A lysine on one strand of this ferredoxin, from an unclassified Castellaniella, met the starting nanobody at four CDR3 residues, through a salt bridge and backbone hydrogen bonds. Nearby lay a hydrophobic patch and a pair of basic side chains.

Target sequence: MYIILTSKPGVYSATIRIGGTPIETYQYLFYGRCKAVFSLVRIDADIKIDIVEDTPPHIRNVVSSKFLDHFDTLDEARAELNHLVHFGGLDAVLQRCEPSGAVA

Starting nanobody: EVQLVESGGGLVQPGGSLRLSCAASGFTFSRYSMAWFRQAPGKEREFVAESISVTNIDYGASVVGRFTMSRDDSKNTVYLQMNSLRAEDTAVYYCAAEPLFSIARLEPYWGQGTLVTVSS

Folding the sequences together gives this model.
Amino acid sequence: MYIILTSKPGVYSATIRIGGTPIETYQYLFYGRCKAVFSLVRIDADIKIDIVEDTPPHIRNVVSSKFLDHFDTLDEARAELNHLVHFGGLDAVLQRCEPSGAVA
Amino acid sequence: EVQLVESGGGLVQPGGSLRLSCAASGFTFSRYSMAWFRQAPGKEREFVAESISVTNIDYGASVVGRFTMSRDDSKNTVYLQMNSLRAEDTAVYYCAAEPLFSIARLEPYWGQGTLVTVSS
């Protein structure tokens, strides 16, 4: 099954330590600026996700993937990602990229 | 209800200065990124500046060094100080607000805009 992890540059980073395999990574570009990075991650069972704020004091929250939407197929996860970024009339682009390494 | 109200637009000569304000209400201001965009007639809307926090501010390449954005969280207001204005800065200037910690809304909230005209 698949989940979508979200990081927002300059705001927070979502990372996983174990139990998930990143498959695809996308940049959300809004008027040419990267506003979010989405990672489609394959999981076999629910995992823990670290959410770390990018500014001091770097507040850390641990969230279980059981509270995230799960997708049976990669195509379903891709469709949901396109739905999240699709809104009328704006220069919004979802661009596949190499996985960005989040530094622990 | 989210409201963004821009003010301070007007007619100014090239090389002049102007200060825009955007008053915000209907949300927790410190939990939002605030931005300025502009749209000249017949052009696509263009990024001008974004304030993620009081100290984390980015600028578009066409305005860096000339425009200064600031935010006052106690007044729920952002400002855009525009110096060394040029004819190509003529546009409707829009305030935008986006939640920092939610993806439930990826489209920002927009104000109705304020017109800046740079003309001799």

All structures and binding outcomes here were computed, not measured. Numbering runs sequentially along each chain rather than by an antibody scheme. Mutations are always in the binder, and "the parent" means the best design so far.

## Trial 1: D58N, P99D, L106Q

D58 formed a salt bridge with target R33, P99 made a backbone hydrogen bond to target K8, and L106 sat against the target's Y28, F38, L84 and V85. The variant came out behind in the prediction, with no reliable pose. Neutralizing the acid or putting an amide in a hydrophobic patch could each have hurt.

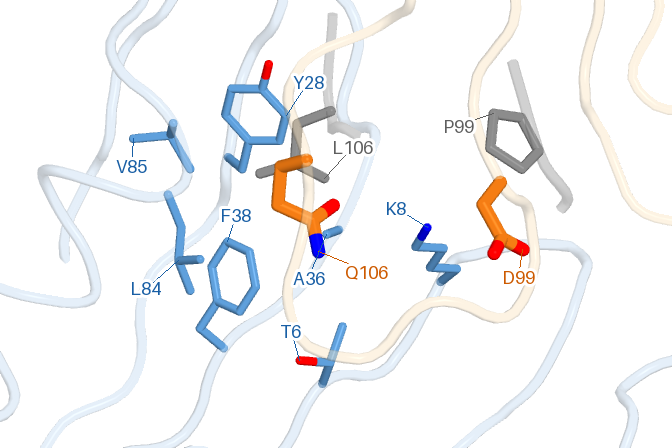
L106Q and P99D near target K8, Y28, F38 and L84, with old side chains gray, new ones orange and target residues blue. Each close-up shows one of several predicted models, with close polar atoms joined by dashes; the text goes by what most predictions agree on, which may be fewer bonds.

## Trial 2: I103P

In CDR3, I103 rested on target T6. With proline there, predicted binding was far worse, and the complex could not be modelled confidently. Proline restricts the backbone, which may not have suited the loop with these particular neighbors.

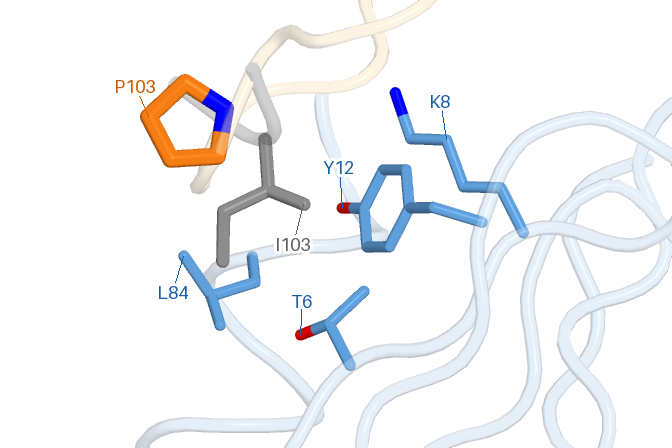
I103P beside target T6, K8, Y12 and L84.

## Trial 3: L100K

L100, in CDR3, touched target V11 and made a backbone hydrogen bond to target K8. The lysine variant was predicted to bind better and became the parent. Both contacts persisted, while binder I52 lost touch with V11, so the contacts don't explain the gain.

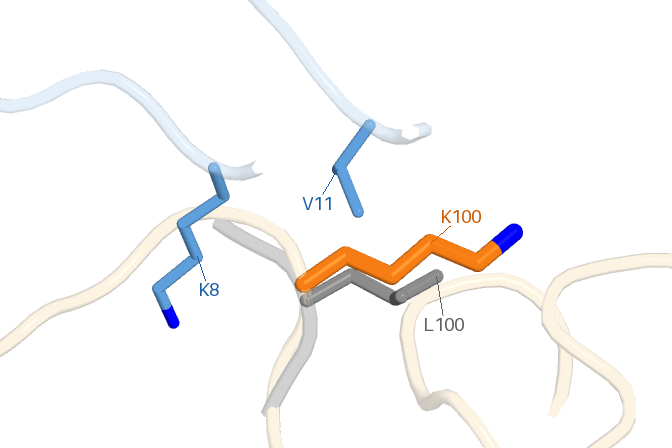
L100K with target K8 and V11.

## Trial 4: I57L, S102D, A104K

Neither I57 in CDR2 nor A104 in CDR3 had a steady partner, while S102 made a backbone hydrogen bond to target K8. This set came out ahead in the prediction, and all three were carried forward. L57 still had no steady contact and D102 only grazed K8, but K104 formed a salt bridge with target D69. That new charge pair is the likeliest contributor, though it was never isolated.

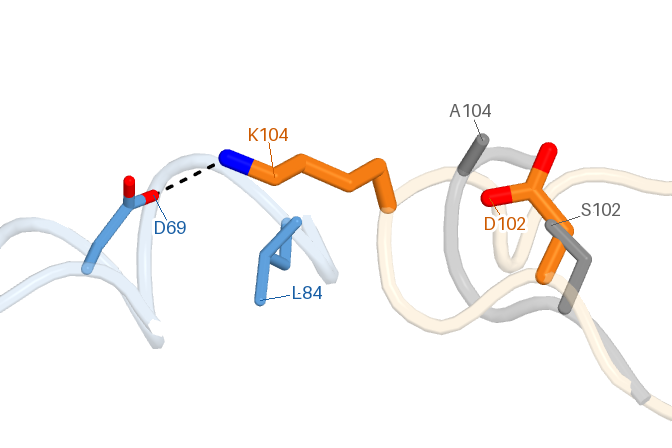
S102D and A104K with target D69 and L84.

## Trial 5: K100E

K100 lay against target V11 and had the backbone bond to target K8. Reversing its charge put the design far behind in the prediction. E100 kept the V11 contact but lost the hydrogen bond. Another acid may have been unfavorable in an already acidic loop.

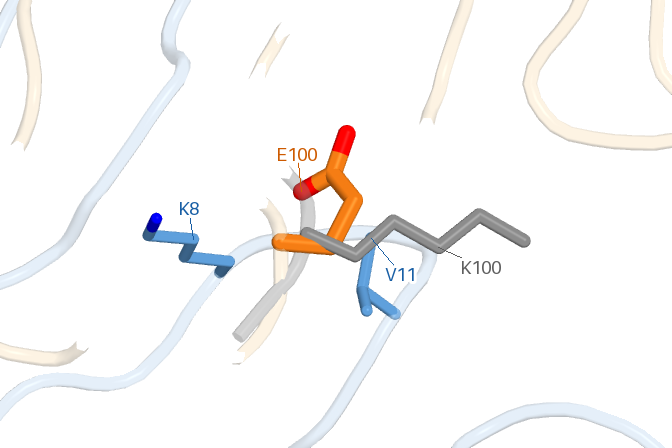
K100E beside target K8 and V11.

## Trial 6: I52M, E98Y, K104F

I52 in CDR2 touched target G10, while E98 and K104 in CDR3 paired with target K35 and D69, respectively. The variant was predicted to bind far worse and gave no trustworthy pose. Trading two salt bridges for aromatic rings was a plausible cause.

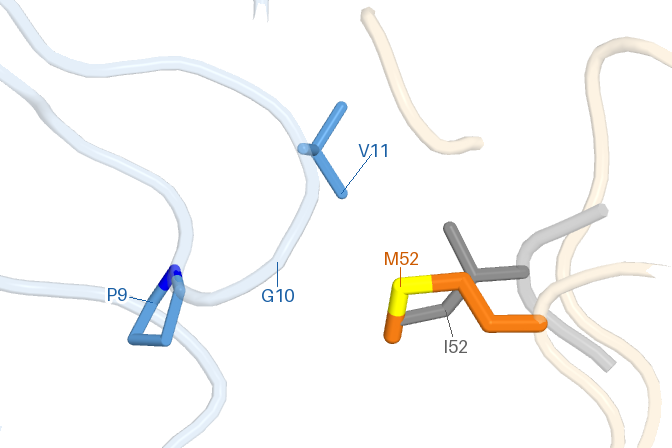
I52M near target P9, G10 and V11.

## Trial 7: E50R

From CDR2, E50 bridged both R33 and K35 of the target. Arginine fell far behind in the prediction, and the binder's placement was uncertain. A positive charge facing two basic residues probably turned attraction into repulsion.

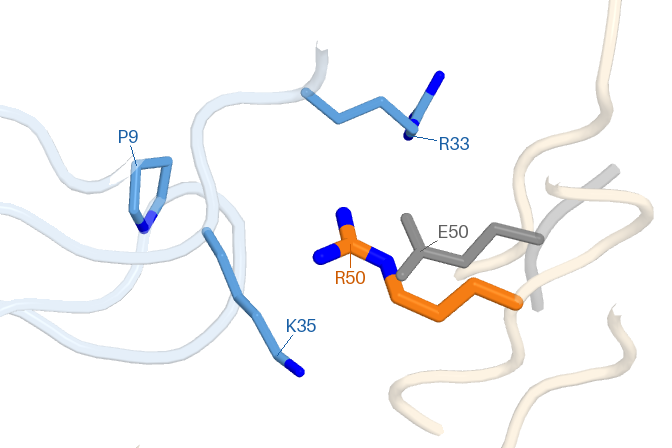
E50R with target P9, R33 and K35.

## Trial 8: D102Q, L106F, E107V

D102 grazed target K8, L106 covered the target's Y28, F38, L84, V85 and F87, and E107 also touched F87. Predicted binding was much worse. Q102 brushed target K8 and Y12, and V107 stayed on F87. F106 lay on the target's strand residues T6, K8, Y28, A36 and F38, leaving L84, V85 and F87. That shift may have mattered, as might the removal of two acids.

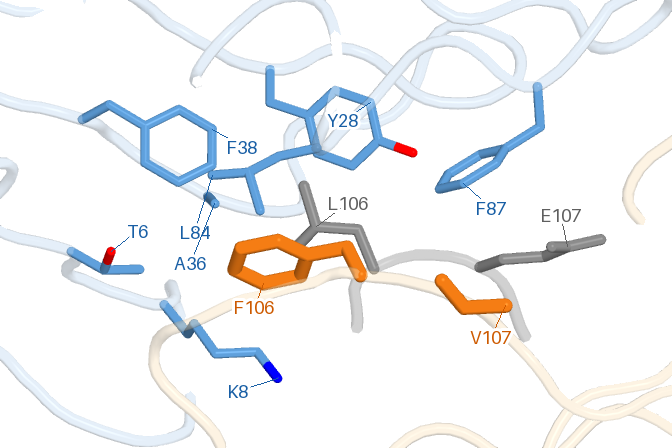
L106F and E107V among target Y28, A36, F38, L84 and F87.

## Trial 9: I52A, E98K, L106I

I52 contacted target G10, E98 paired with target K35, and L106 occupied the hydrophobic patch. The prediction placed this combination far behind, without a dependable pose. Lysine facing K35 was a likely liability, although the smaller alanine and beta-branched isoleucine could also have fitted poorly.

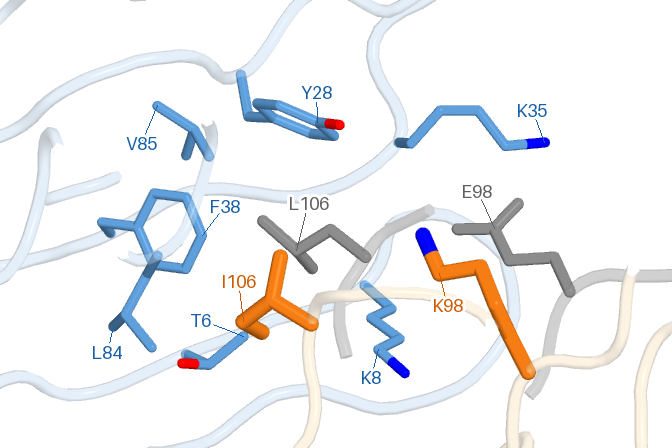
L106I and E98K near target Y28, K35, F38 and L84.

## Trial 10: P99D, I103M, E107W

P99 had its backbone bond to target K8, I103 touched target T6, and E107 touched target F87. This variant was predicted to bind much worse. D99 kept the bond, M103 contacted target L5 and T6 with a backbone bond to the latter, and W107 moved to target F30 and K35. Framework contacts rearranged, binder I52 lost target G10, and binder L106 lost target F38. The new contacts may have come at the expense of the overall fit.

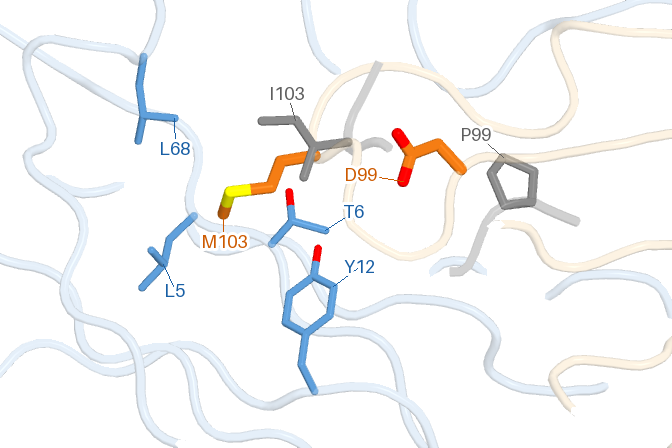
I103M and P99D with target L5, T6, Y12 and L68.

## Trial 11: P108I

Late in CDR3, P108 leaned on target F30. The single mutation came out far behind in the prediction. I108 had no steady contact, although binder I103 picked up target Y12. Proline probably both shaped the loop and fitted against the aromatic ring.

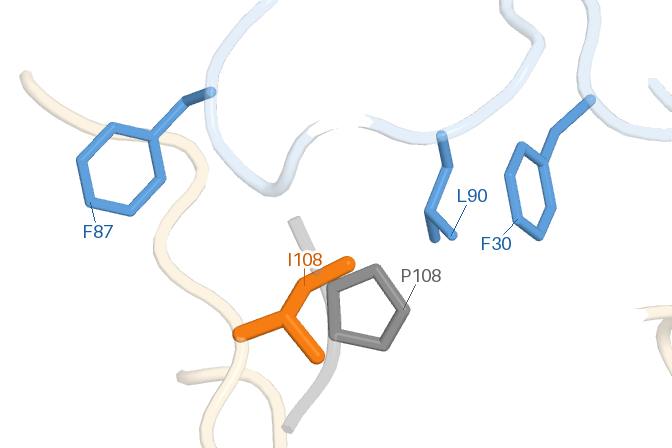
P108I near target F30, F87 and L90.

## Trial 12: E50H

The parent's E50 held salt bridges to target R33 and K35. Histidine made predicted binding far worse. It only brushed R33, and binder L106 lost target V85. Together with the arginine result, this suggested that position 50 needed a negative charge, and that a mostly neutral side chain was not enough.

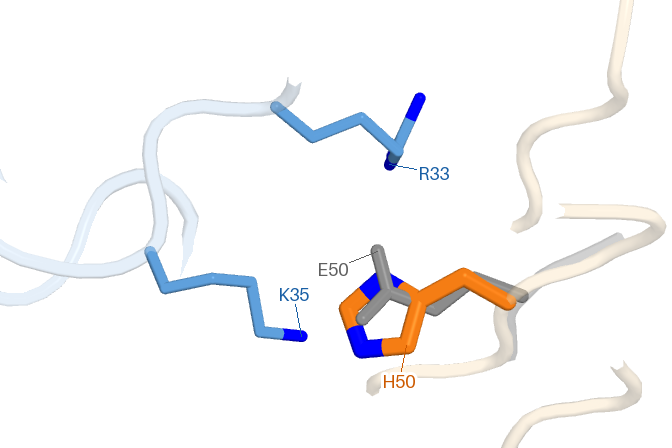
E50H beside target R33 and K35.

## Trial 13: L106V

L106 spanned the target's patch from Y28 and F38 to L84, V85 and F87. Shortening it left the design far behind in the prediction. V106 reached only Y28, so valine was probably too short to connect the strands with the helix.

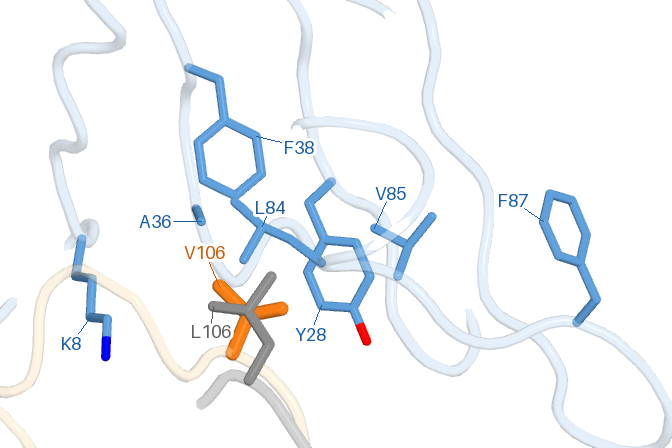
L106V among target Y28, F38, L84, V85 and F87.

## Trial 14: F101Y, I103P, L106F

F101 touched target V11, Y12 and E53, I103 rested on target T6, and L106 covered the patch. The combination was predicted to bind better and became the parent.

Y101 kept only V11, while P103 stayed on T6 and added a backbone hydrogen bond to it. F106 retained all of leucine's partners and added target K8 and A36. Elsewhere, binder K104 reached target L84, and binder R105 gained a backbone bond to K8 as K100 lost its own.

I103P had fared badly alone, as had the trial 8 set containing L106F. Their effects therefore seem to have depended on the surrounding loop, which here may have let the ring cover the whole patch.

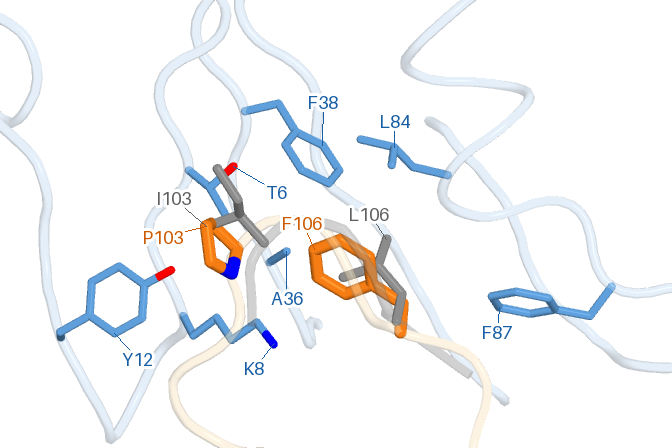
L106F and I103P with target T6, K8, F38, L84 and F87.

## Trial 15: T55D, P99S, F106L

T55 in CDR2 had no steady contact, P99 had its backbone bond to target K8, and F106 filled the patch. The prediction was about level, so the parent stayed. D55 found no partner, S99 kept the bond, and L106 touched target Y28, F38, L84 and F87. Binder P103 and R105 lost their backbone bonds, while Y101 gained target Y12. Leucine appeared adequate in this company.

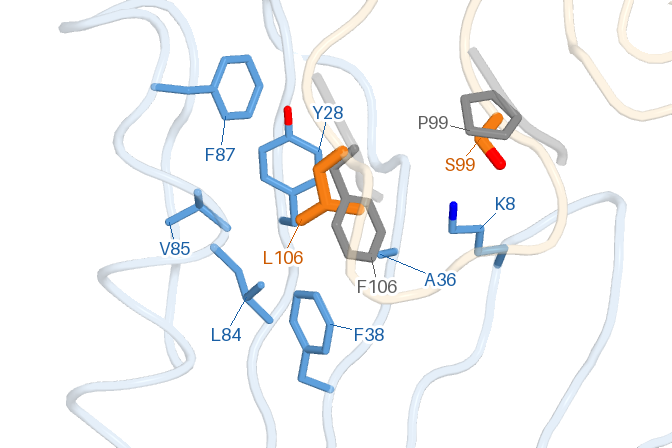
F106L and P99S near target K8, Y28, F38, L84 and F87.

## Trial 16: P99H, K100Y, P103G

P99 bonded to target K8, K100 touched target V11, and P103 both rested on and bonded to target T6. The variant came out far behind in the prediction. H99 and Y100 preserved their contacts, but G103 kept only the hydrogen bond. Despite gains elsewhere, binder K104 lost target L84 and binder R105 lost K8. Glycine may have loosened the loop, though the other mutations could share the blame.

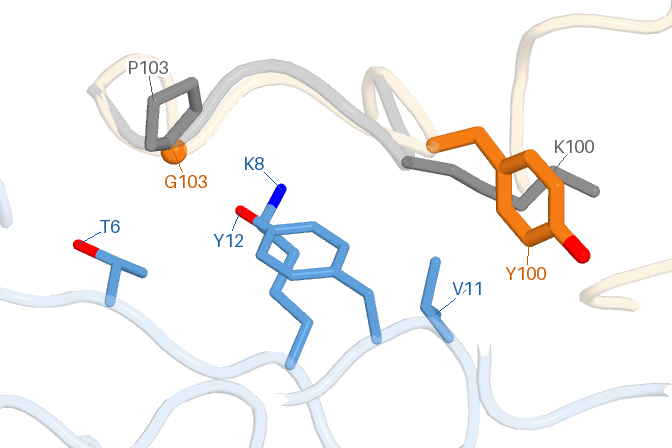
P103G and K100Y with target T6, K8, V11 and Y12.

## Trial 17: K100F, P103N, P108W

K100, P103 and P108 contacted target V11, T6 and F30, respectively. Replacing them gave far worse predicted binding. F100 kept V11 and gained a backbone bond to target K8, and W108 stayed on F30, but N103 left T6 and merely grazed K8. Binder Y101 also traded V11 for target Y12, and binder D102 lost a backbone bond to K8. Removing two prolines plausibly changed the loop's shape.

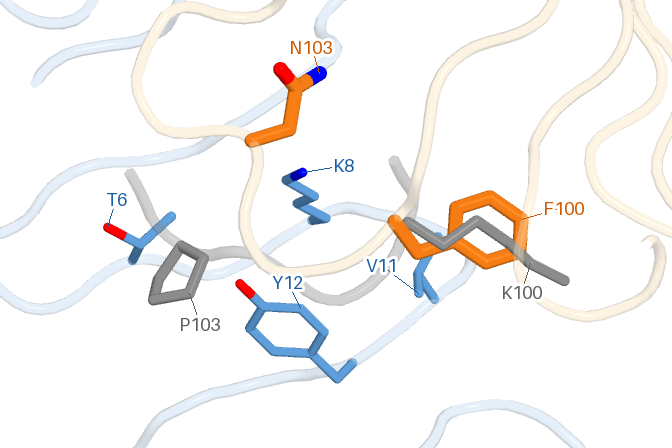
K100F and P103N beside target T6, K8, V11 and Y12.

## The best design and what the predictions favor

The best design came from trial 14 and carried I57L, L100K, F101Y, S102D, I103P, A104K and L106F. It was predicted to bind far better than the start, with moderate confidence in the modelled interface.

Final sequence: EVQLVESGGGLVQPGGSLRLSCAASGFTFSRYSMAWFRQAPGKEREFVAESISVTNLDYGASVVGRFTMSRDDSKNTVYLQMNSLRAEDTAVYYCAAEPKYDPKRFEPYWGQGTLVTVSS

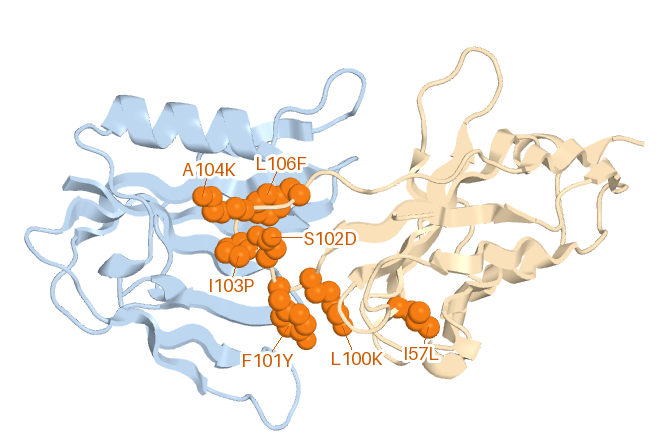
The whole final complex, with the target pale blue, the binder pale orange and side chains that differ from the start as orange spheres.

The predictions favor acids at binder positions 50, 58 and 98, facing target R33 and K35, with the clearest evidence for E50. They favor leucine or phenylalanine at 106, large enough to span the target's patch from Y28 and F38 to L84 and F87. Proline suits 108, where it joins framework F37 and W110 around target F30.

Along the target's T6 and K8, the favored CDR3 makes backbone hydrogen bonds, with proline at 103 acceptable only in a compatible loop. Lysine is preferred at 100 and, on less direct evidence, at 104 opposite target D69. The changes to avoid are neutral or positive residues facing the basic pair, glutamate at 100, and a short or probably a polar side chain at 106.